Editing a minibinder against a bacterial PIN domain-containing protein

Target sequence: MILVDTSIWSLAFRKKQKTNTDMHIITELSELILNGRVVVIGAIRQEILSGLRDELQFQKLKNKLSIFKDIEVITQDYECAAQFYNQCRRHGIQGSHIDFLICAIAVRHRLEVFTLDQDFKHYQSYIGDCLSIYEPKS

Starting binder sequence: QSSEEEEEAEEAFYFIFAKMELLQDIMQELASSEGSPEERRKAISKIMDLFERLLAQIKELIEEAEAV

All structures and binding effects described here are computed predictions rather than measurements.

1. Q: What do F15I, E29S and S33A do to the starting binder? A: Predicted affinity rises, and this variant becomes the baseline. In binder helix 1, S29 trades a salt bridge with target K18 for hydrogen bonds to K18 and the backbone of target A12 and F13. Binder I15 only grazes target I67, while loop residue A33 still rests on target K18. A short polar side chain may suit that backbone, but no edit is isolated.

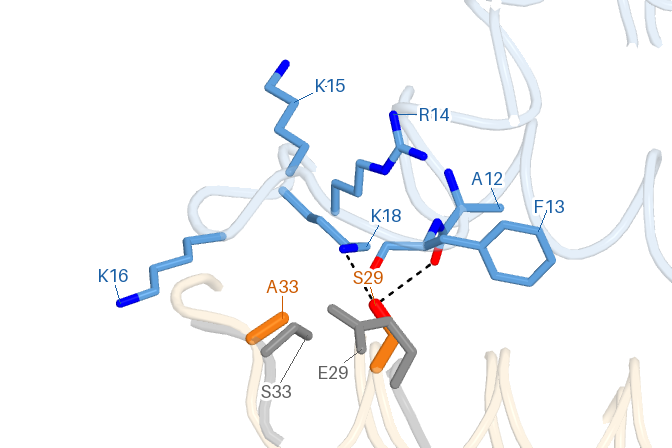
Binder E29S and S33A near target A12, F13 and K18, with old side chains gray, new ones orange and target residues blue. Only one of the repeated predictions is pictured each time, with dashes for its possible hydrogen bonds; the text follows the consensus of the predictions, so the two can differ.

2. Q: How does the binder fare with I26V, E34S and L50M? A: It ranks far worse. Binder V26 contacts target I26 instead of F13, and loop residue S34 loses the backbone hydrogen bonds to target K16 and K18. In binder helix 2, M50 keeps leucine's partners, so the other edits are likelier causes. The baseline stands.

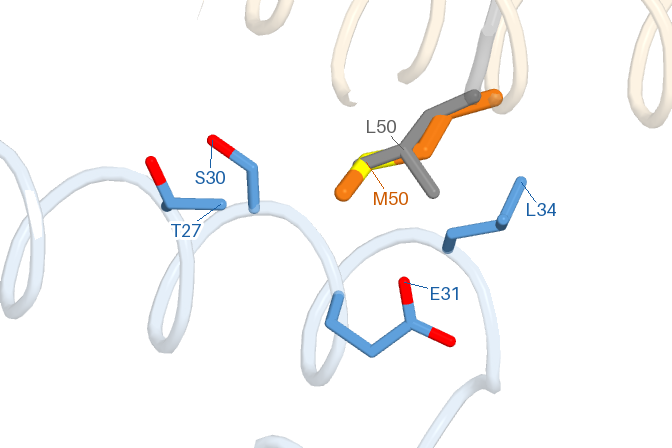
Binder L50M beside target S30, E31 and L34.

3. Q: What follows from I26F alone, in binder helix 1? A: Predicted affinity increases, and F26 joins the baseline. Where isoleucine lay against target F13, phenylalanine reaches target W9, A12, F13, I26, L29 and I33. The ring probably fills a hydrophobic pocket that isoleucine left partly empty. Elsewhere, binder Y14 regains a hydrogen bond to target S66.

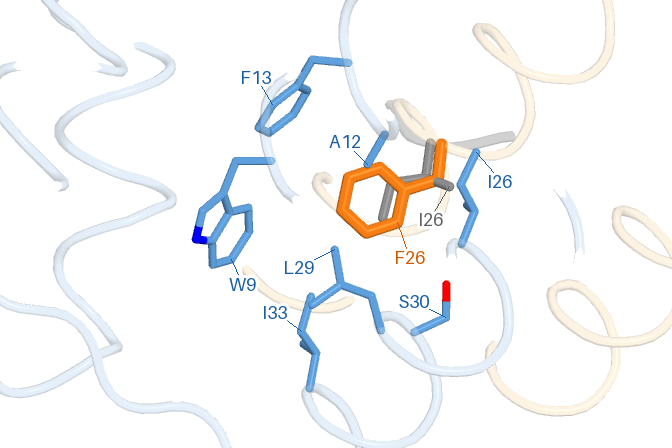
Binder I26F among target W9, A12, F13, I26, L29 and I33.

4. Q: What is the effect of A43H in binder helix 2? A: It is predicted to impair binding and is dropped. Alanine hardly reaches target M23 and T27, whereas histidine contacts target M23 and H24 and hydrogen-bonds to T27. However, binder D25 loses target F13, and binder F26 loses target W9. Added bulk here may shift helix 1 from its seat.

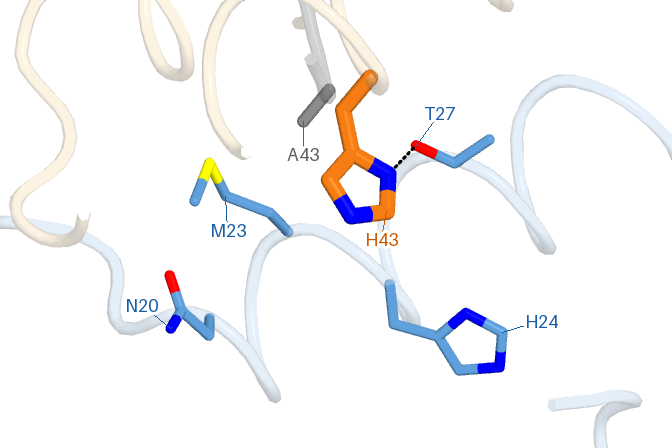
Binder A43H near target M23, H24 and T27.

5. Q: How do binder edits L22E, L30Y and A43Y compare with the baseline? A: Predicted affinity falls sharply, so none is kept. No reliable bound arrangement emerges, leaving the new contacts unknown. In the baseline, binder L22 lies against target F13, I33, K64 and F68, a largely nonpolar patch where burying glutamate would probably be costly. The tyrosines may also crowd target M23.

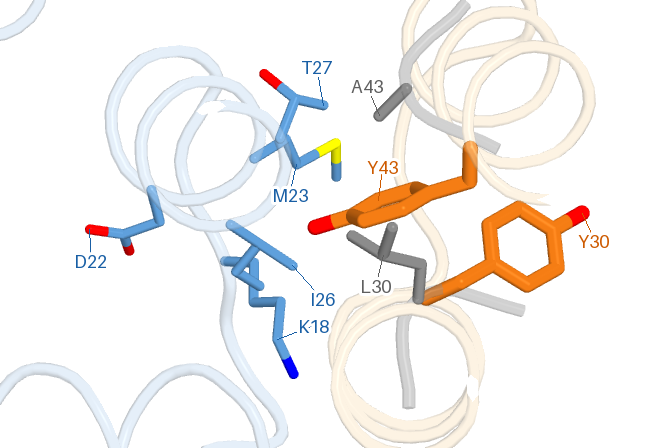
Binder L30Y and A43Y, overlaid on the baseline pose, near target M23, I26 and T27.

6. Q: What happens with F17Q, K19R and S29A in binder helix 1? A: The variant ranks worse and is set aside. Binder position 17 has no stable target contact either way, and R19 adds a hydrogen bond to the backbone of target I33. Binder A29 lacks the hydroxyl that bonded to target A12 and K18, a plausible but unisolated cause.

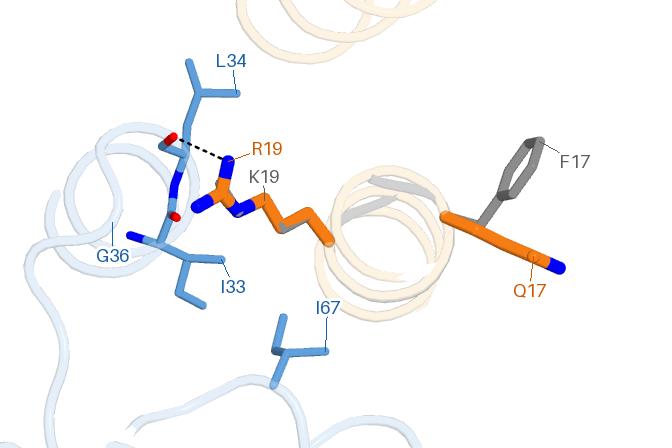
Binder K19R and F17Q with target I33, L34 and I67.

7. Q: How does L30A, late in binder helix 1, affect the design? A: It is predicted to be severely damaging, so leucine stays. Leucine sits against target M23 and I26, while alanine merely brushes M23. Binder F26 also loses target W9, and binder I47 loses target S30. Leucine appears both to cover a hydrophobic surface and to support neighboring contacts.

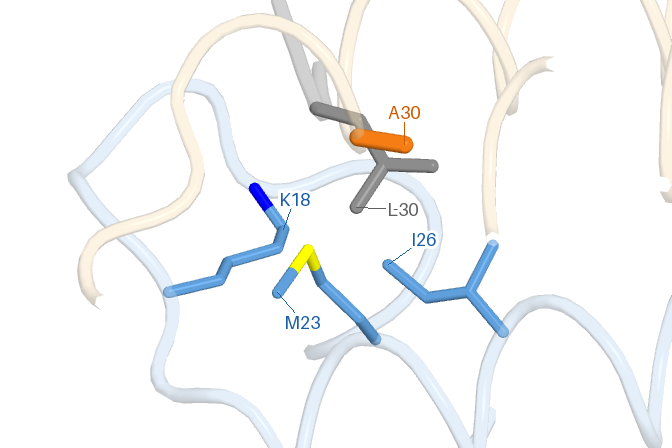
Binder L30A beside target K18, M23 and I26.

8. Q: What does D25E do in binder helix 1? A: Predicted affinity decreases, and aspartate is retained. Either acid contacts target F13 and forms a salt bridge with target K64, so the local contacts do not explain the result. Binder F26 loses target W9, suggesting that accommodating the longer side chain disturbs the adjacent pocket.

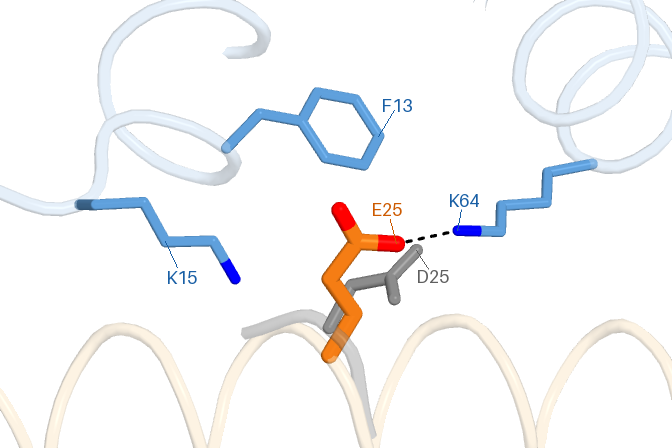
Binder D25E near target F13, K15 and K64.

9. Q: Where do R40Y, A43L and I47M in binder helix 2 leave the design? A: It ranks worse, and the baseline holds. Binder L43 settles against target M23, but Y40 largely lets go of it. Binder M47 keeps target S30 while losing T27. Farther away, binder S29 and A33 lose their contacts with target K18. These losses may outweigh gains that include a salt bridge from binder R53 to target E31.

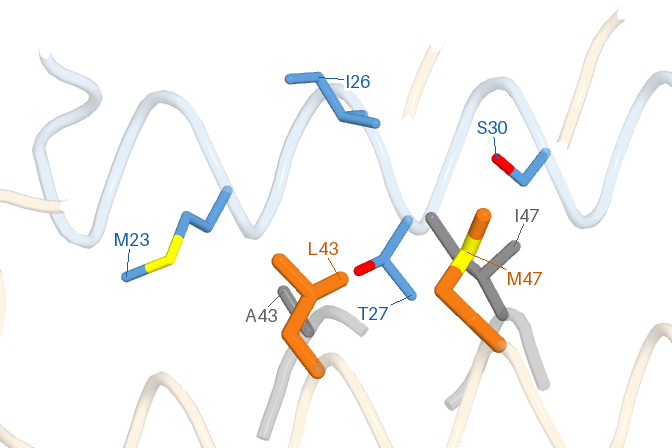
Binder I47M and A43L near target M23, T27 and S30.

10. Q: What comes of binder edits F26L, L30I and I47T? A: Predicted affinity falls steeply, and all are discarded. Binder L26 contacts target I26, L29 and S30 but misses W9, A12, F13 and I33. Binder I30 keeps leucine's partners and adds target T27, while binder T47 makes no lasting contact. An underfilled pocket is a reasonable explanation, though binder Y14 and A18 also lose target I67.

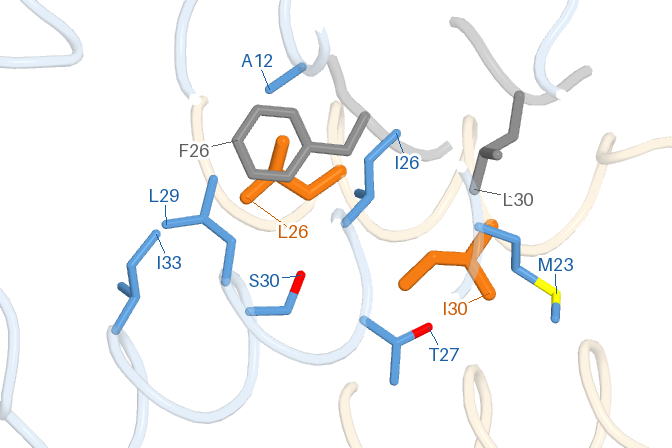
Binder F26L and L30I among target A12, M23, I26, L29 and I33.

11. Q: How does the binder respond to F26W, S29A and R53K? A: Together they are predicted to impair binding and are not adopted. Binder W26 occupies the pocket and hydrogen-bonds to the backbone of target A12, but misses target W9. Binder A29 gives up serine's hydrogen bonds, and K53 stays on target L34. Since S29A also appears in variant 6, tryptophan cannot be singled out.

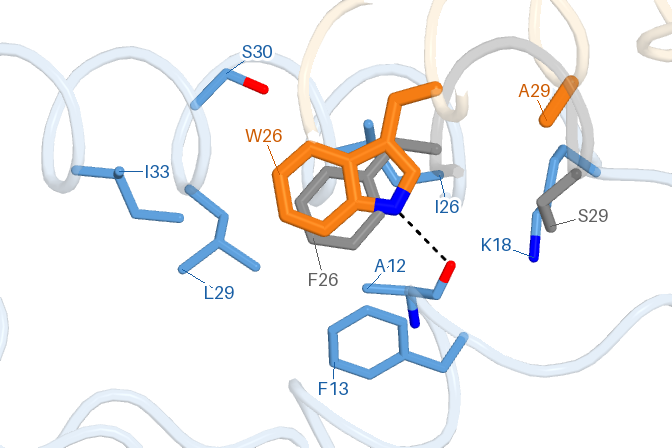
Binder F26W and S29A near target A12, F13, K18 and I33.

12. Q: What is the result of E63A, late in binder helix 2? A: The edit is predicted to be tolerated, ranking about level with the baseline, which stays. Neither glutamate nor alanine holds a steady contact with the target, which probably explains why removing the charge matters so little.

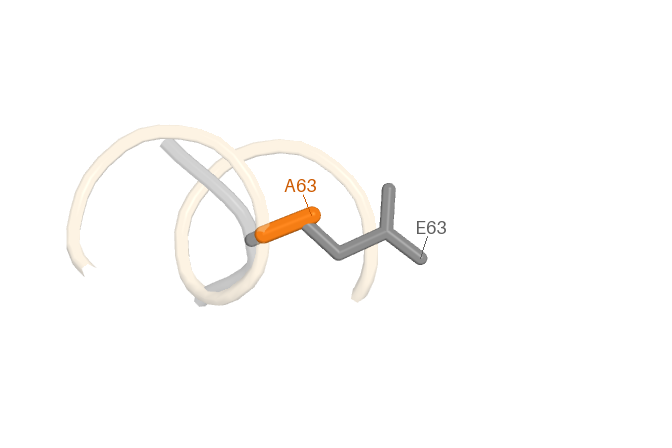
Binder E63A, with no target residue close enough to draw.

13. Q: How does L50M in binder helix 2 perform alone? A: Predicted affinity is essentially unchanged, and the baseline keeps leucine. Both side chains lie against target S30, E31 and L34, so this surface seems to accept either similarly sized hydrophobic residue. That points toward I26V, E34S or both as the trouble in variant 2.

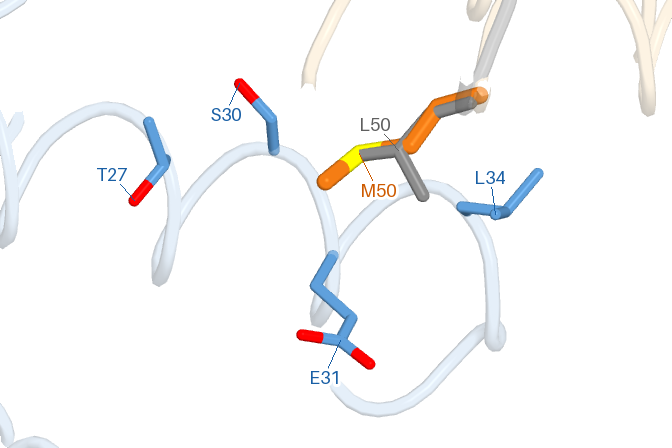
Binder L50M alongside target T27, S30, E31 and L34.

14. Q: What does L22Y bring to binder helix 1? A: Predicted affinity decreases, so leucine remains. Tyrosine keeps target F13, I33, K64 and F68, adding contact with target I67 and a hydrogen bond to the K64 backbone. Yet binder E21, D25 and F26 lose target K64, F13 and W9, respectively. The larger side chain may gain its contacts by displacing its neighbors.

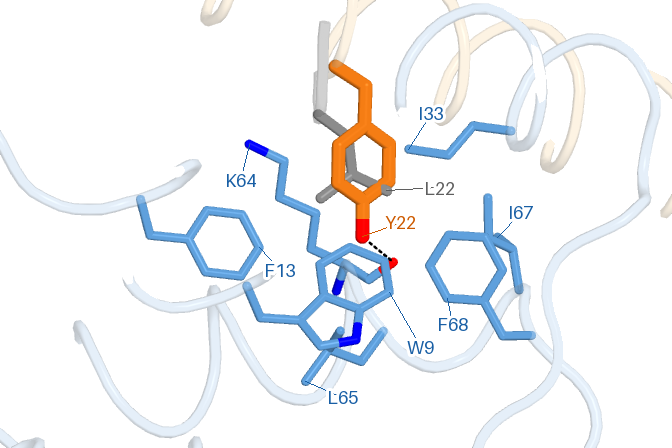
Binder L22Y among target F13, I33, K64, I67 and F68.

15. Q: How do binder edits I15P, S36M and L54H turn out? A: The variant ranks far worse and is dropped. It cannot be placed on the target with confidence, so any explanation is tentative. Proline may distort binder helix 1 where I15 meets target I67, and histidine replaces a helix 2 leucine that covers target L34. Binder loop residue S36 only skims target N20 and M23 in the baseline.

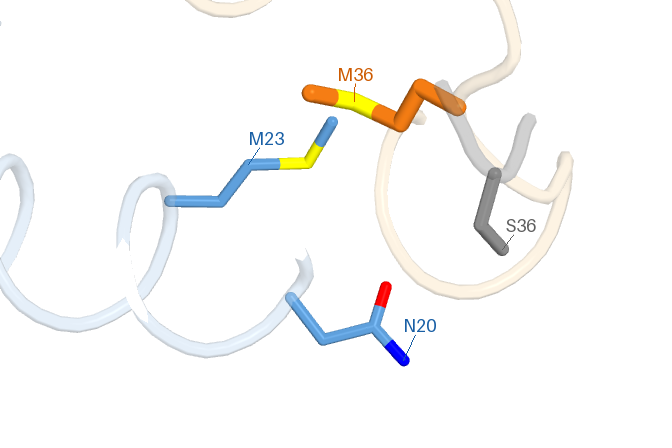
Binder S36M, overlaid on the baseline pose, near target N20 and M23.

16. Q: What happens when the binder takes A18L, G35F and E39D? A: The combination is predicted to be strongly damaging and is not kept. Binder L18 adds target N63, loop residue F35 contacts target K18, T19 and M23, and binder D39 hydrogen-bonds to target N20. Meanwhile, binder Y14 loses target N63, S66 and I67. The leucine may crowd this tyrosine, one turn away, or replacing glycine may strain the loop.

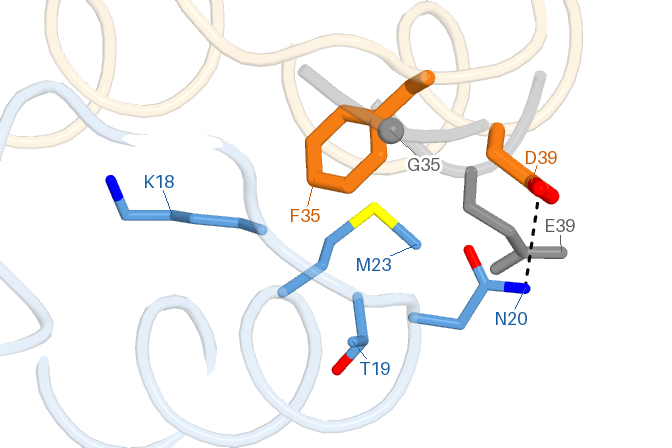
Binder G35F and E39D beside target K18, T19, N20 and M23.

17. Q: What effect do binder edits S29L, E34W and R53F have? A: Predicted affinity falls greatly, leaving the baseline in place. Binder L29 touches target A12 but cannot make serine's side-chain hydrogen bonds. Binder W34 loses the backbone pairing with target K16 and K18, while binder F53 keeps target L34. Lost hydrogen bonding around this target loop is the likeliest cause, though the edits are not separated.

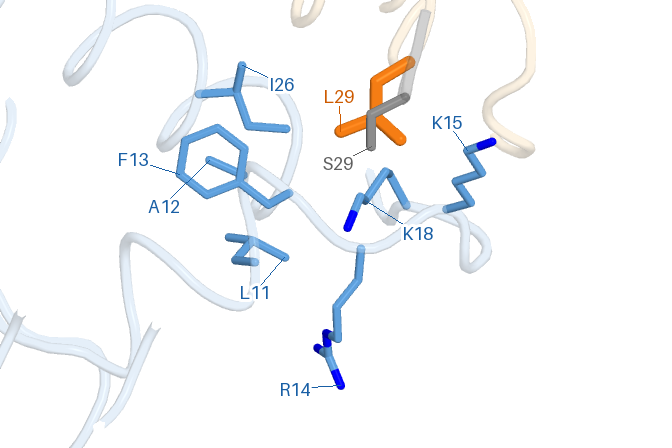
Binder S29L near target A12, F13 and K18.

The best design overall is variant 3, which carries F15I, I26F, E29S and S33A. It ranks better than the start, and its interface is predicted with confidence.

Final binder sequence: QSSEEEEEAEEAFYIIFAKMELLQDFMQSLASAEGSPEERRKAISKIMDLFERLLAQIKELIEEAEAV

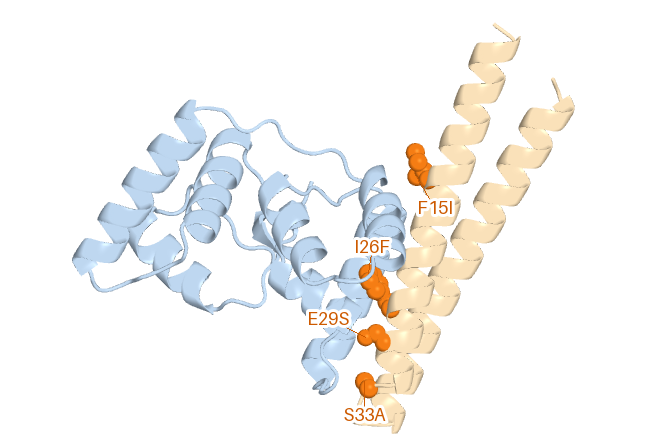
The final complex, with the target pale blue, the binder pale orange and side chains that differ from the start as orange spheres.

The predictions favor a closely fitted hydrophobic ridge on binder helix 1. It has phenylalanine at 26 in the pocket around target W9, F13 and I33, leucine at 22 against target F13 and F68, and leucine at 30 over target M23 and I26. Beside it, aspartate is preferred to glutamate at binder position 25, opposite target K64. Single edits support each choice.

Combined edits suggest, less firmly, keeping the surrounding hydrogen bonds: binder Y14 to target N63 and S66, binder S29 to target A12 and K18, and the binder E34 backbone to target K16 and K18. On binder helix 2, hydrophobic I47, L50 and L54 cover the target helix from T27 to L34. Methionine is tolerated at binder position 50, while position 43 seems best kept small.

The changes to avoid are shrinking the ridge, enlarging binder position 22 and, more tentatively, putting charge there or proline in helix 1. Extra contacts from a bulkier side chain often fail to raise predicted affinity when established ones, especially binder F26 with target W9, are lost in exchange.